An antibody Fv against a Complex 1 LYR protein

A tyrosine stood on a helix in the middle of this site, where both chains of the starting antibody met it. It belonged to the target, a Complex 1 LYR protein domain-containing protein from Opisthokonta, possibly represented here by a single domain. All structures and changes in binding were computed, and none was measured.

Target sequence: MSTDARRRVLRLYKELLYVGQTYPAGFENYFRPKLRAAFKAKASLADPRDIERAINLGEYVYKEIEALHFLKKYRTMKQRYG

Starting Fv: VH: QVQLQESGAELVRPGASVKLSCKASGYTFTYNFMNWVKQRPGQGLEWIGNIHFGDGYTNYNQKFKDKATLTVDKSSNTAYIQLSSPTSEDSAVYYCTRSTPTRSYWGQGTTLTVSA VL: DIQLTQSPALMSASPGEKVTMTCSASSSVDVMYWYQQKPRSSPKPWIYLTSYLQSGVPARFSGSGSGTSYSLTISSMEAEDAATYYCQQPYGGIFTFGGGTKLELK

Predicted complex (target, then binder):
């Protein structure tokens, strides 16, 4: 993985940790372990095209979480789990 | 461009309830937290709490849960902080701030003075 | 609730000196933010996500750390760097500020 790609992945991981702090299913019990597992599972990607697609998907998910807002579904999950 | 415009300086008597405002402009997301921060003269920054514009969900610093009430008006994109029973310890600059993982936007601050 | 302790509370540095200040958390956090504040001004975002500089922040600044220990470093002090620096963390959707480190020009 190139130095630039590594920096982008680390930054993305931290951004997702930030927005996950208020995730309805719970940060410590659900979001953080899932995020760590997903990034660990992608650590062996070698093809630059696969790495770039994975980064773009993560950035899209970040934008969805950032743009996702208080929805009735998310509030119900938070009240139930958190 | 995101801008946070706070209400003007206030001078109030002890016990007279006061409500400060923070109008947000330049962004389209209604599902954001607005934070409130207190700073007394010569002192550090204290987080008071935050409120979600979409549904009014609040988190409070325990120190302030009986002092501050946070509300929003979605139609005007304005957040409010109301301080109950002000004392001289409430004299401070009050900031509103909105943060993302990579950006932090701050109002100019509202000075509140609680007179004797 | 997580408490942030900044050290030292007050320090001085001559132009060209390396400056390091610390922020200790009472329990582990994932990221740290730093703000610069000068008298009669709102805090300015300075370092985000522990180690990334906000736009316009001079390259002599750096941030590092993990877990409970974080630091801000200035590789070579400049007069304009005299300010108070605050660390801040957002764990659990609750923001906490450190008490600040006031950096003066010697």
């Amino acid at each position: 993985m190139s130095t630039d790609a590594r920096r982008r992945v680390l930054r993305l991981y931290k951004e997702l940790l930030y927005v996950g702090q208020t995730y309805p299913a719970g940060f410590e019990n659900y979001f953080r372990p899932k995020l760590r597992a997903a990034f660990k599972a992608k650590a062996s990607l070698a093809d630059p095209r696969d790495i770039e697609r994975a980064i773009n998907l993560g950035e899209y998910v970040y934008k969805e979480i950032e743009a996702l807002h208080f929805l009735k579904k998310y509030r119900t999950m938070k009240q139930r789990y958190g | 461009q995101v801008q946070l415009q706070e209400s003007g300086a206030e001078l109030v008597r002890p016990g007279a309830s006061v409500k400060l405002s923070c109008k947000a402009s330049g962004y389209t997301f209604t599902y954001n937290f607005m934070n409130w921060v207190k700073q007394r003269p010569g002192q550090g920054l204290e987080w008071i709490g935050n409120i979600h514009f979409g549904d009014g969900y609040t988190n409070y610093n325990q120190k302030f849960k009986d002092k501050a009430t946070l509300t929003v008006d979605k139609s005007s994109n304005t957040a409010y902080i109301q301080l109950s029973s002000p004392t001289s310890e409430d004299s401070a600059v009050y900031y509103c701030t909105r943060s993302t993982p990579t950006r932090s936007y701050w109002g100019q601050g509202t000075t509140l003075t609680v007179s004797a | 609730d997580i408490q942030l302790t900044q050290s030292p509370a007050l320090m001085s540095a001559s132009p060209g000196e390396k400056v390091t200040m610390t922020c200790s958390a009472s329990s582990s956090v994932d990221v740290m933010y730093w703000y610069q504040q000068k008298p009669r001004s709102s805090p300015k975002p300075w370092i985000y996500l522990t180690s990334y500089l906000q736009s316009g922040v001079p390259a002599r600044f750096s941030g590092s750390g993990s877990g409970t220990s974080y630091s801000l470093t200035i590789s070579s002090m400049e007069a304009e760097d005299a300010a108070t620096y605050y660390c801040q963390q957002p764990y659990g959707g609750i923001f906490t500020f450190g008490g600040g480190t006031k950096l003066e020009l010697k």

Numbering runs sequentially along each chain rather than by an antibody scheme. Binder residues are marked heavy-chain or light-chain, and unmarked residues are the target's. The central tyrosine was Y18, on a helical stretch that also carried R11, K14, E15, L17, V19 and Q21. The light chain reached F27, E28 and R32 as well, while the heavy chain reached the region from Y62 to K78.

Candidate 1. The first replacements were heavy-chain G54D and light-chain L49P. The glycine, in CDR-H2, had only grazed F70, while the leucine, in CDR-L2, had rested against K14 and E15. The prediction was that the pair might render the binder less potent at binding than the starting design, which was kept. No reliable complex emerged. Proline could have distorted its loop and removed the leucine's packing, but the aspartate could also have been responsible.

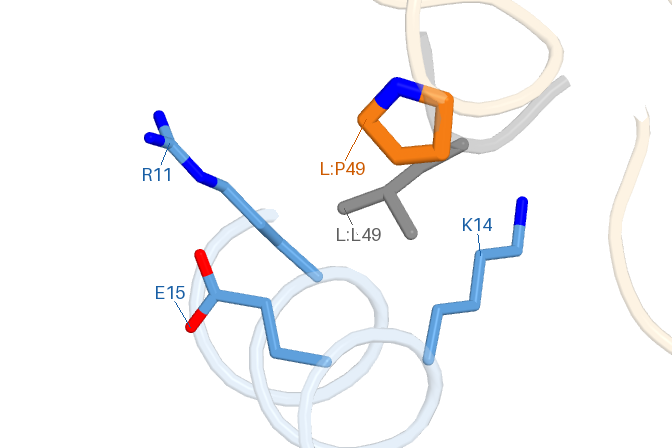
Light-chain L49P laid onto the earlier pose near R11, K14 and E15, with the old side chain gray, the new one orange and target residues blue. Here and below, any dashes link polar atoms that lie close in one sampled model; the description keeps to bonds found in a majority of the models.

Candidate 2. Heavy-chain Y31D/P101L changed a CDR-H1 tyrosine that lay against F70 and a CDR-H3 proline nestled among E15, Y18, V19 and Y62. Owing to these replacements, the modelled complex weakened. Its arrangement was too uncertain to read contacts from. Proline is compact and restrains the backbone, so leucine may have spoiled both fit and loop shape, although the new charge in CDR-H1 was another possible cause.

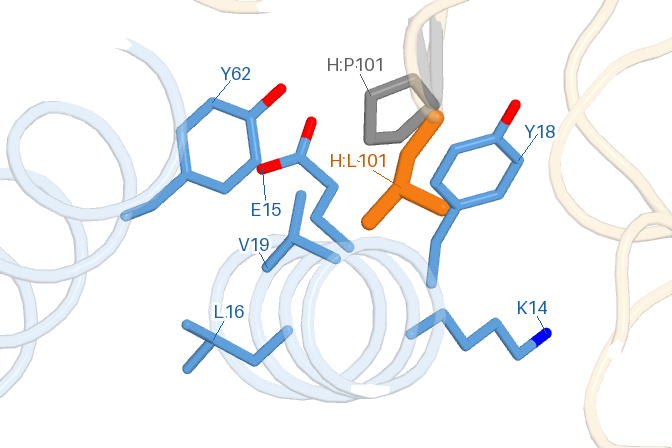
Heavy-chain P101L laid onto the earlier pose among E15, Y18, V19 and Y62.

Candidate 3. Light-chain Y33R/G93R put arginines in place of a CDR-L1 tyrosine that leaned on Y18 and a CDR-L3 glycine that brushed Q21 and T22. Toward the target, the predicted effect was unfavorable. The binder could not be placed with confidence. Long, positive side chains were plausibly a poor match for a surface already bearing R11, K14 and R32, though neither was tested alone.

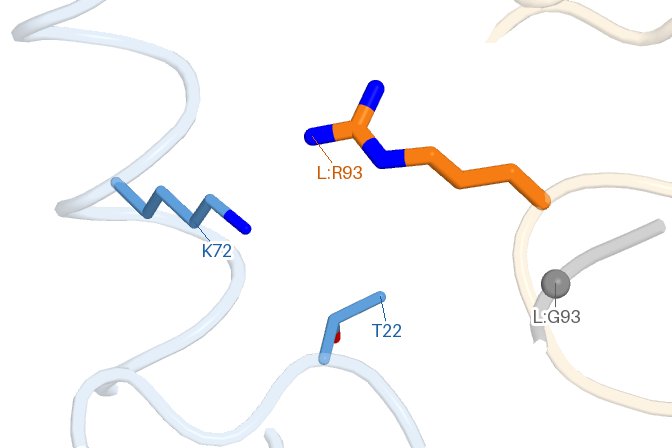
Light-chain G93R with T22 and K72.

Candidate 4. Heavy-chain T100S/P101N altered neighbors in CDR-H3. The threonine had skimmed Y18 and Y62, and the proline had sat among those rings, E15 and V19. The computed effect on binding came out unfavorable, with no dependable docking. Serine was the milder change, so suspicion fell on asparagine, a polar amide offered to a largely nonpolar patch.

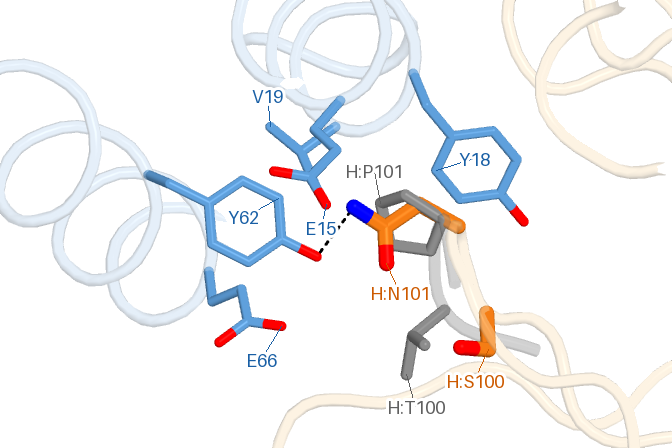
Heavy-chain T100S/P101N with E15, Y18, V19, Y62 and E66.

Candidate 5. Heavy-chain Y31N removed the ring that lay against F70. With this replacement, the binder was predicted to end up binding about as well as before, and the starting design was retained. The asparagine made only a glancing contact with E66. The ring's packing therefore seemed dispensable, which pointed toward heavy-chain P101L in candidate 2, although aspartate near the acidic E66 might have fared worse than asparagine.

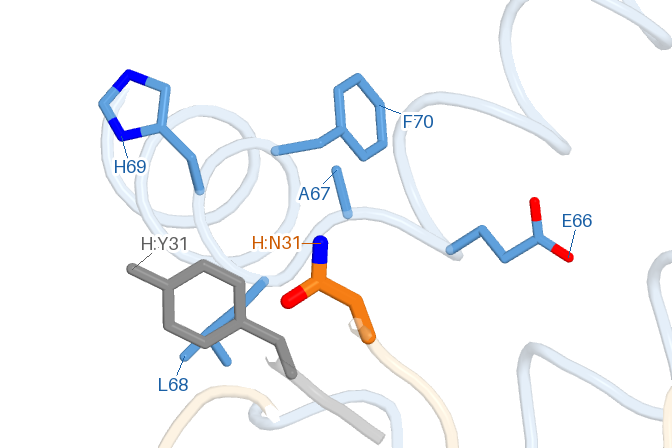
Heavy-chain Y31N with E66, H69 and F70.

Candidate 6. Heavy-chain P101E came with light-chain S51R. The proline had occupied the patch beside Y18, and the CDR-L2 serine had been just within reach of K14. According to the prediction, they might make the binder less potent than the best design so far. No trustworthy binding arrangement was found. Each put a charge near a like charge, glutamate by E15 and arginine by K14, so either could have been repelled.

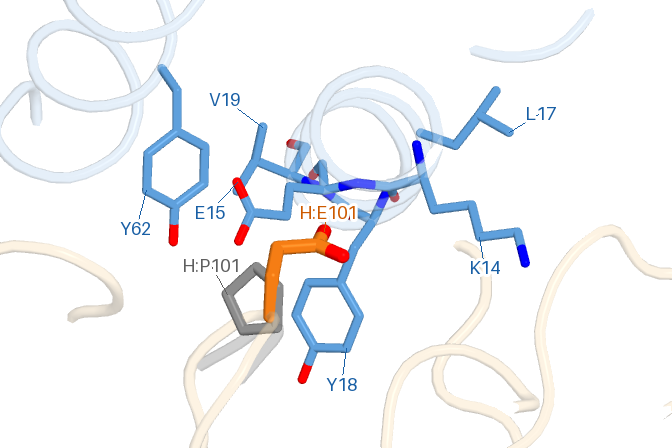
Heavy-chain P101E laid onto the earlier pose near K14, E15, Y18, V19 and Y62.

Candidate 7. Light-chain D30N/Y48L changed a CDR-L1 aspartate, which touched L17 and formed a salt bridge with R32, and a framework tyrosine that lay against R11. Owing to the pair, the complex was expected to weaken, and the binder's position was left unresolved. Asparagine cannot form a salt bridge, and leucine offers arginine no aromatic face. Either loss might have mattered.

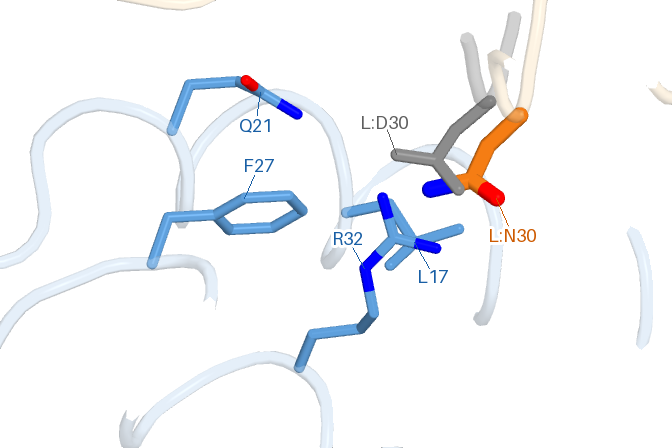
Light-chain D30N laid onto the earlier pose near L17, Q21, F27 and R32.

Candidate 8. Heavy-chain F29Y/T100S involved a CDR-H1 phenylalanine with no consistent target contact and the threonine that skimmed Y18 and Y62. The predicted effect toward the target was negligible, so the starting design stayed. The tyrosine likewise found no lasting partner, and the serine just reached Y18. This apparent tolerance of serine strengthened the case against heavy-chain P101N in candidate 4.

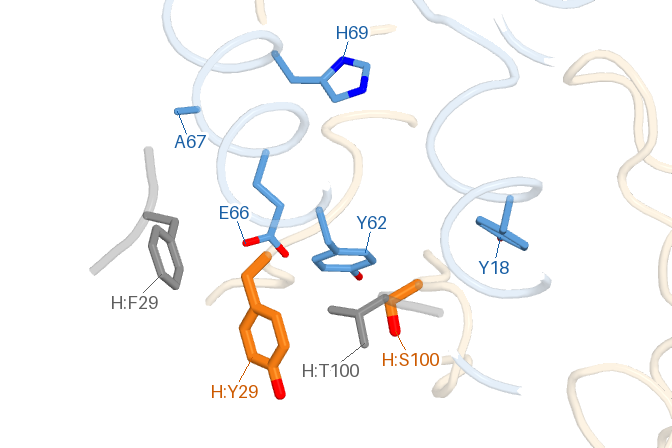
Heavy-chain F29Y/T100S with Y18, Y62, E66 and H69.

Candidate 9. Light-chain V31L lengthened a CDR-L1 side chain that had rested on K14. Its computed effect on binding was favorable, and it became the best design so far. Leucine kept K14 and also reached L17 and Y18. Residues three or four apart share a face of a helix, and the extra carbon probably let one side chain cover the nonpolar surface formed by the lysine's stem, the leucine and the ring.

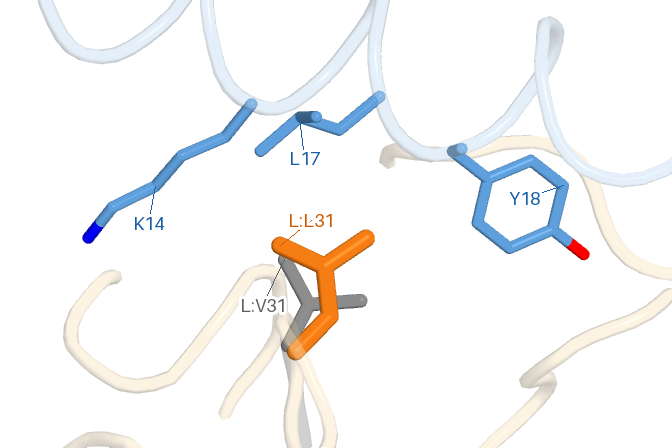
Light-chain V31L with K14, L17 and Y18.

Candidate 10. Heavy-chain H52Q/D55N placed amides in CDR-H2. In the best design so far, the histidine had lain against R75, while the aspartate had touched K72 and formed a salt bridge with R75. With the pair, the binder ended up binding better in the prediction, and both were carried forward. Glutamine settled against H69 and Y74 and hydrogen-bonded to Y74. Asparagine bonded to the backbone of H69 and L71 and lay against Y74 and R75. Heavy-chain T30, N32 and F33 also gained packing on E66, F70 and H69, respectively. Amides both donate and accept hydrogen bonds, and this wider network may have outweighed the lost salt bridge, though the credit belonged to the pair.

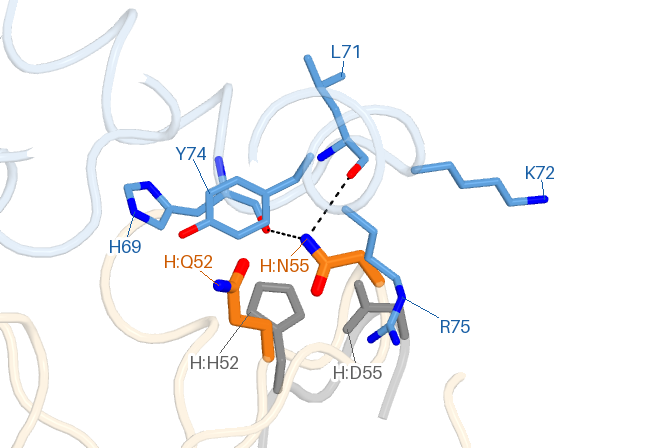
Heavy-chain H52Q/D55N with H69, L71, K72, Y74 and R75.

Candidate 11. Heavy-chain P101Y put an aromatic ring where the proline met E15, Y18, V19 and Y62. The prediction suggested that it might render the binder far less potent than the best design so far. No credible complex remained. This was the proline's first replacement in isolation. Since candidates with leucine, asparagine and glutamate had also fallen behind, the likely requirement was proline's compact shape and backbone restraint, which bulk or hydrophobicity alone could not supply.

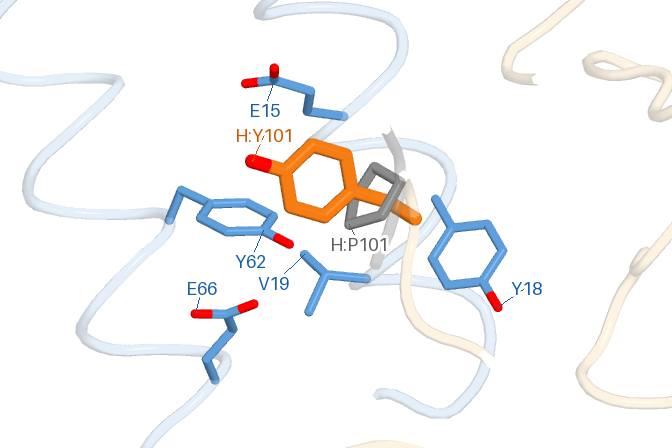
Heavy-chain P101Y with E15, Y18, V19 and Y62.

Candidate 12. Heavy-chain Q52D exchanged the glutamine that lay against H69 and bonded to Y74. Owing to this replacement, the modelled complex weakened. Aspartate held no lasting contact with the target, and heavy-chain N32 lost F70 while heavy-chain F33 lost T22 and H69. Being shorter and charged, it probably could not reach the same partners or hold the neighboring loop against them.

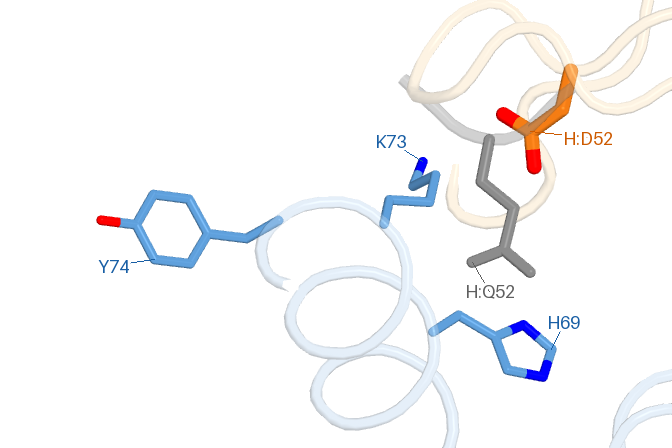
Heavy-chain Q52D with H69, K73 and Y74.

Candidate 13. Light-chain Y52I/G93N changed a CDR-L2 tyrosine, which lay along R11 and bonded to its backbone, and the glycine that brushed Q21 and T22. Toward the target, the pair was predicted to be unfavorable. Isoleucine scarcely reached R11, and asparagine only grazed T22. Heavy-chain contacts with F70 were rearranged, and heavy-chain T30 let go of E66. Losing the ring against R11 was a plausible cause, but the glycine's replacement could not be excluded.

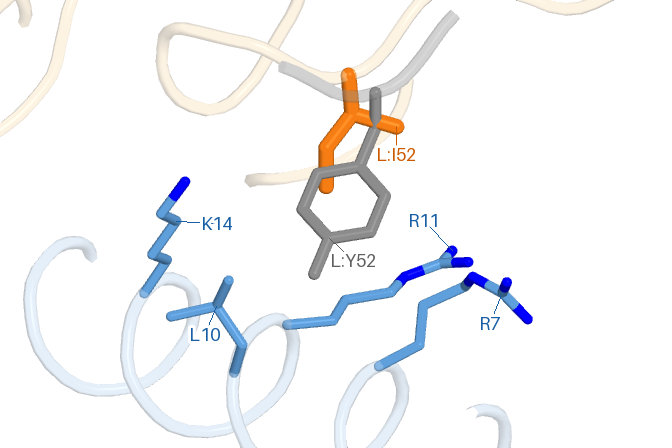
Light-chain Y52I with R7, L10, R11 and K14.

Candidate 14. Heavy-chain N55E returned a negative charge to the position where asparagine bonded to the backbone of H69 and L71 and touched Y74 and R75. The computed effect on binding was unfavorable. Glutamate touched K72 and formed a salt bridge with R75, much as the original aspartate had, but the asparagine's backbone bonds disappeared, as did the bond from heavy-chain G56 to R75. A carboxylate cannot donate hydrogen bonds to backbone carbonyls, which may explain why the neutral amide suited this spot better.

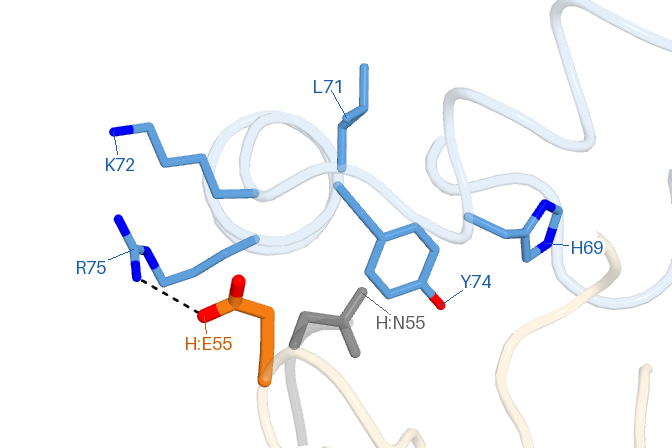
Heavy-chain N55E with H69, L71, K72, Y74 and R75.

Candidate 15. Light-chain Y33M/Y91N replaced the tyrosine on Y18 and a CDR-L3 tyrosine that covered F27 and E28 and bonded to E28. As for this pair, the binder was expected to bind about as well as before, and neither was kept. Methionine still lay against Y18, while asparagine moved to Q21. Light-chain D30 gained F27 and light-chain L49 gained Y18, though heavy-chain T30 lost E66. The gains may have offset the losses, and a neutral, nonpolar side chain seemed sufficient beside Y18.

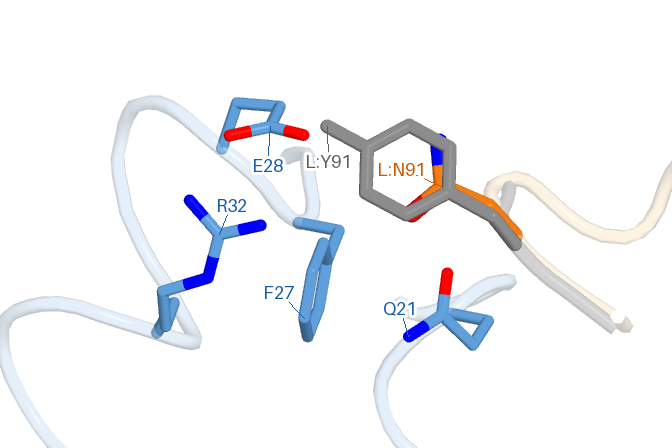
Light-chain Y91N with Q21, F27, E28 and R32.

Candidate 16. Light-chain P90V/G92N reworked CDR-L3, where the proline had rested on Y18 and the glycine's backbone had bonded to Q21. The prediction was that they might render the binder more potent, and this became the best design so far. Valine touched both Y18 and Q21. Asparagine kept the backbone bond to Q21 and added bonds to the side chain and backbone of E28. Light-chain Y91 gave up its bond to E28 but gained one to Q21 and packing on R32, while light-chain Y52 lost its bond to R11. The loop had probably found a closer fit, although the two contributions could not be separated.

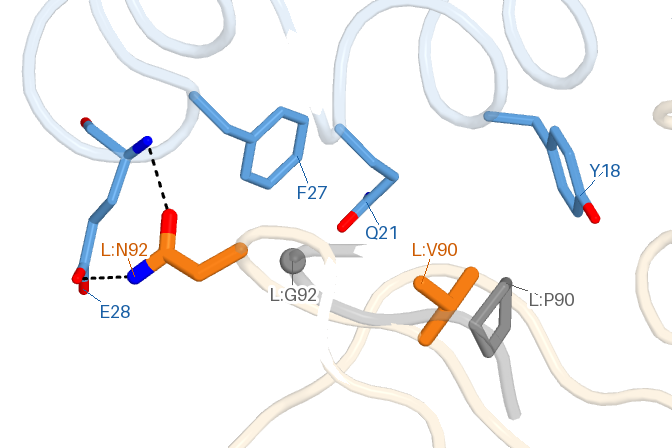
Light-chain P90V/G92N with Y18, Q21, F27 and E28.

Candidate 17. Light-chain L49R changed the leucine that lay against K14 and bonded to it through its own backbone. Owing to this replacement, the predicted complex weakened greatly, and no convincing placement survived. Despite the nearby E15, arginine probably suffered from crowding or repulsion beside R11 and K14. Together with the proline in candidate 1, this suggested a need for moderate nonpolar bulk on an undisturbed backbone.

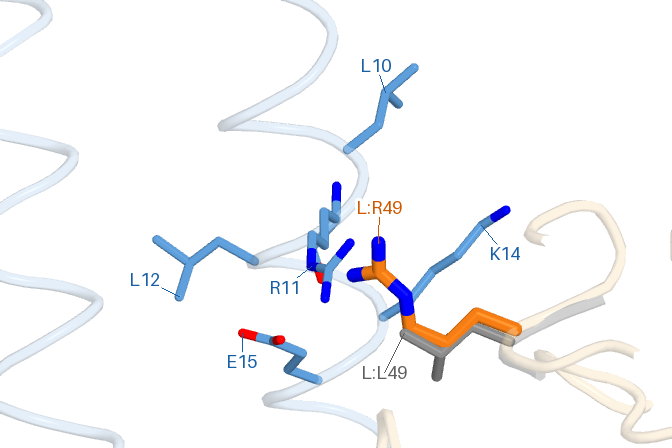
Light-chain L49R laid onto the earlier pose near R11, K14 and E15.

The best design overall was candidate 16, carrying heavy-chain H52Q/D55N and light-chain V31L/P90V/G92N. It was predicted to bind far better than the start, with moderate confidence in the modelled interface.

Final Fv: VH: QVQLQESGAELVRPGASVKLSCKASGYTFTYNFMNWVKQRPGQGLEWIGNIQFGNGYTNYNQKFKDKATLTVDKSSNTAYIQLSSPTSEDSAVYYCTRSTPTRSYWGQGTTLTVSA VL: DIQLTQSPALMSASPGEKVTMTCSASSSVDLMYWYQQKPRSSPKPWIYLTSYLQSGVPARFSGSGSGTSYSLTISSMEAEDAATYYCQQVYNGIFTFGGGTKLELK

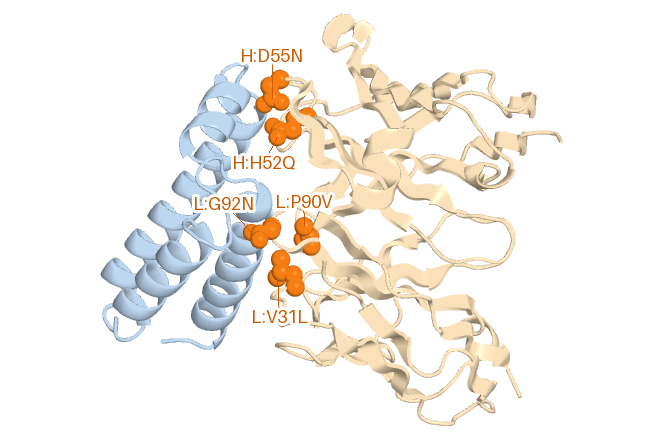
The whole final complex, with the target pale blue, the binder pale orange and the side chains that differ from the start as orange spheres.

The predictions favored close, largely nonpolar packing around Y18: proline at heavy-chain 101, leucine at light-chain 31 and 49, and tyrosine at light-chain 33, where methionine also seemed acceptable. On the flanks they favored neutral hydrogen-bonding side chains, namely glutamine and asparagine at heavy-chain 52 and 55 for the H69 to R75 region, and asparagine at light-chain 92, together with valine at 90, for Q21 and E28. Less certainly, because these were changed only in pairs, they favored keeping light-chain D30 against R32 and the light-chain Y48 and Y52 rings against R11. They argued against replacing heavy-chain P101, bringing arginine close to K14, and putting acids at heavy-chain 52 or 55, even where a salt bridge was available.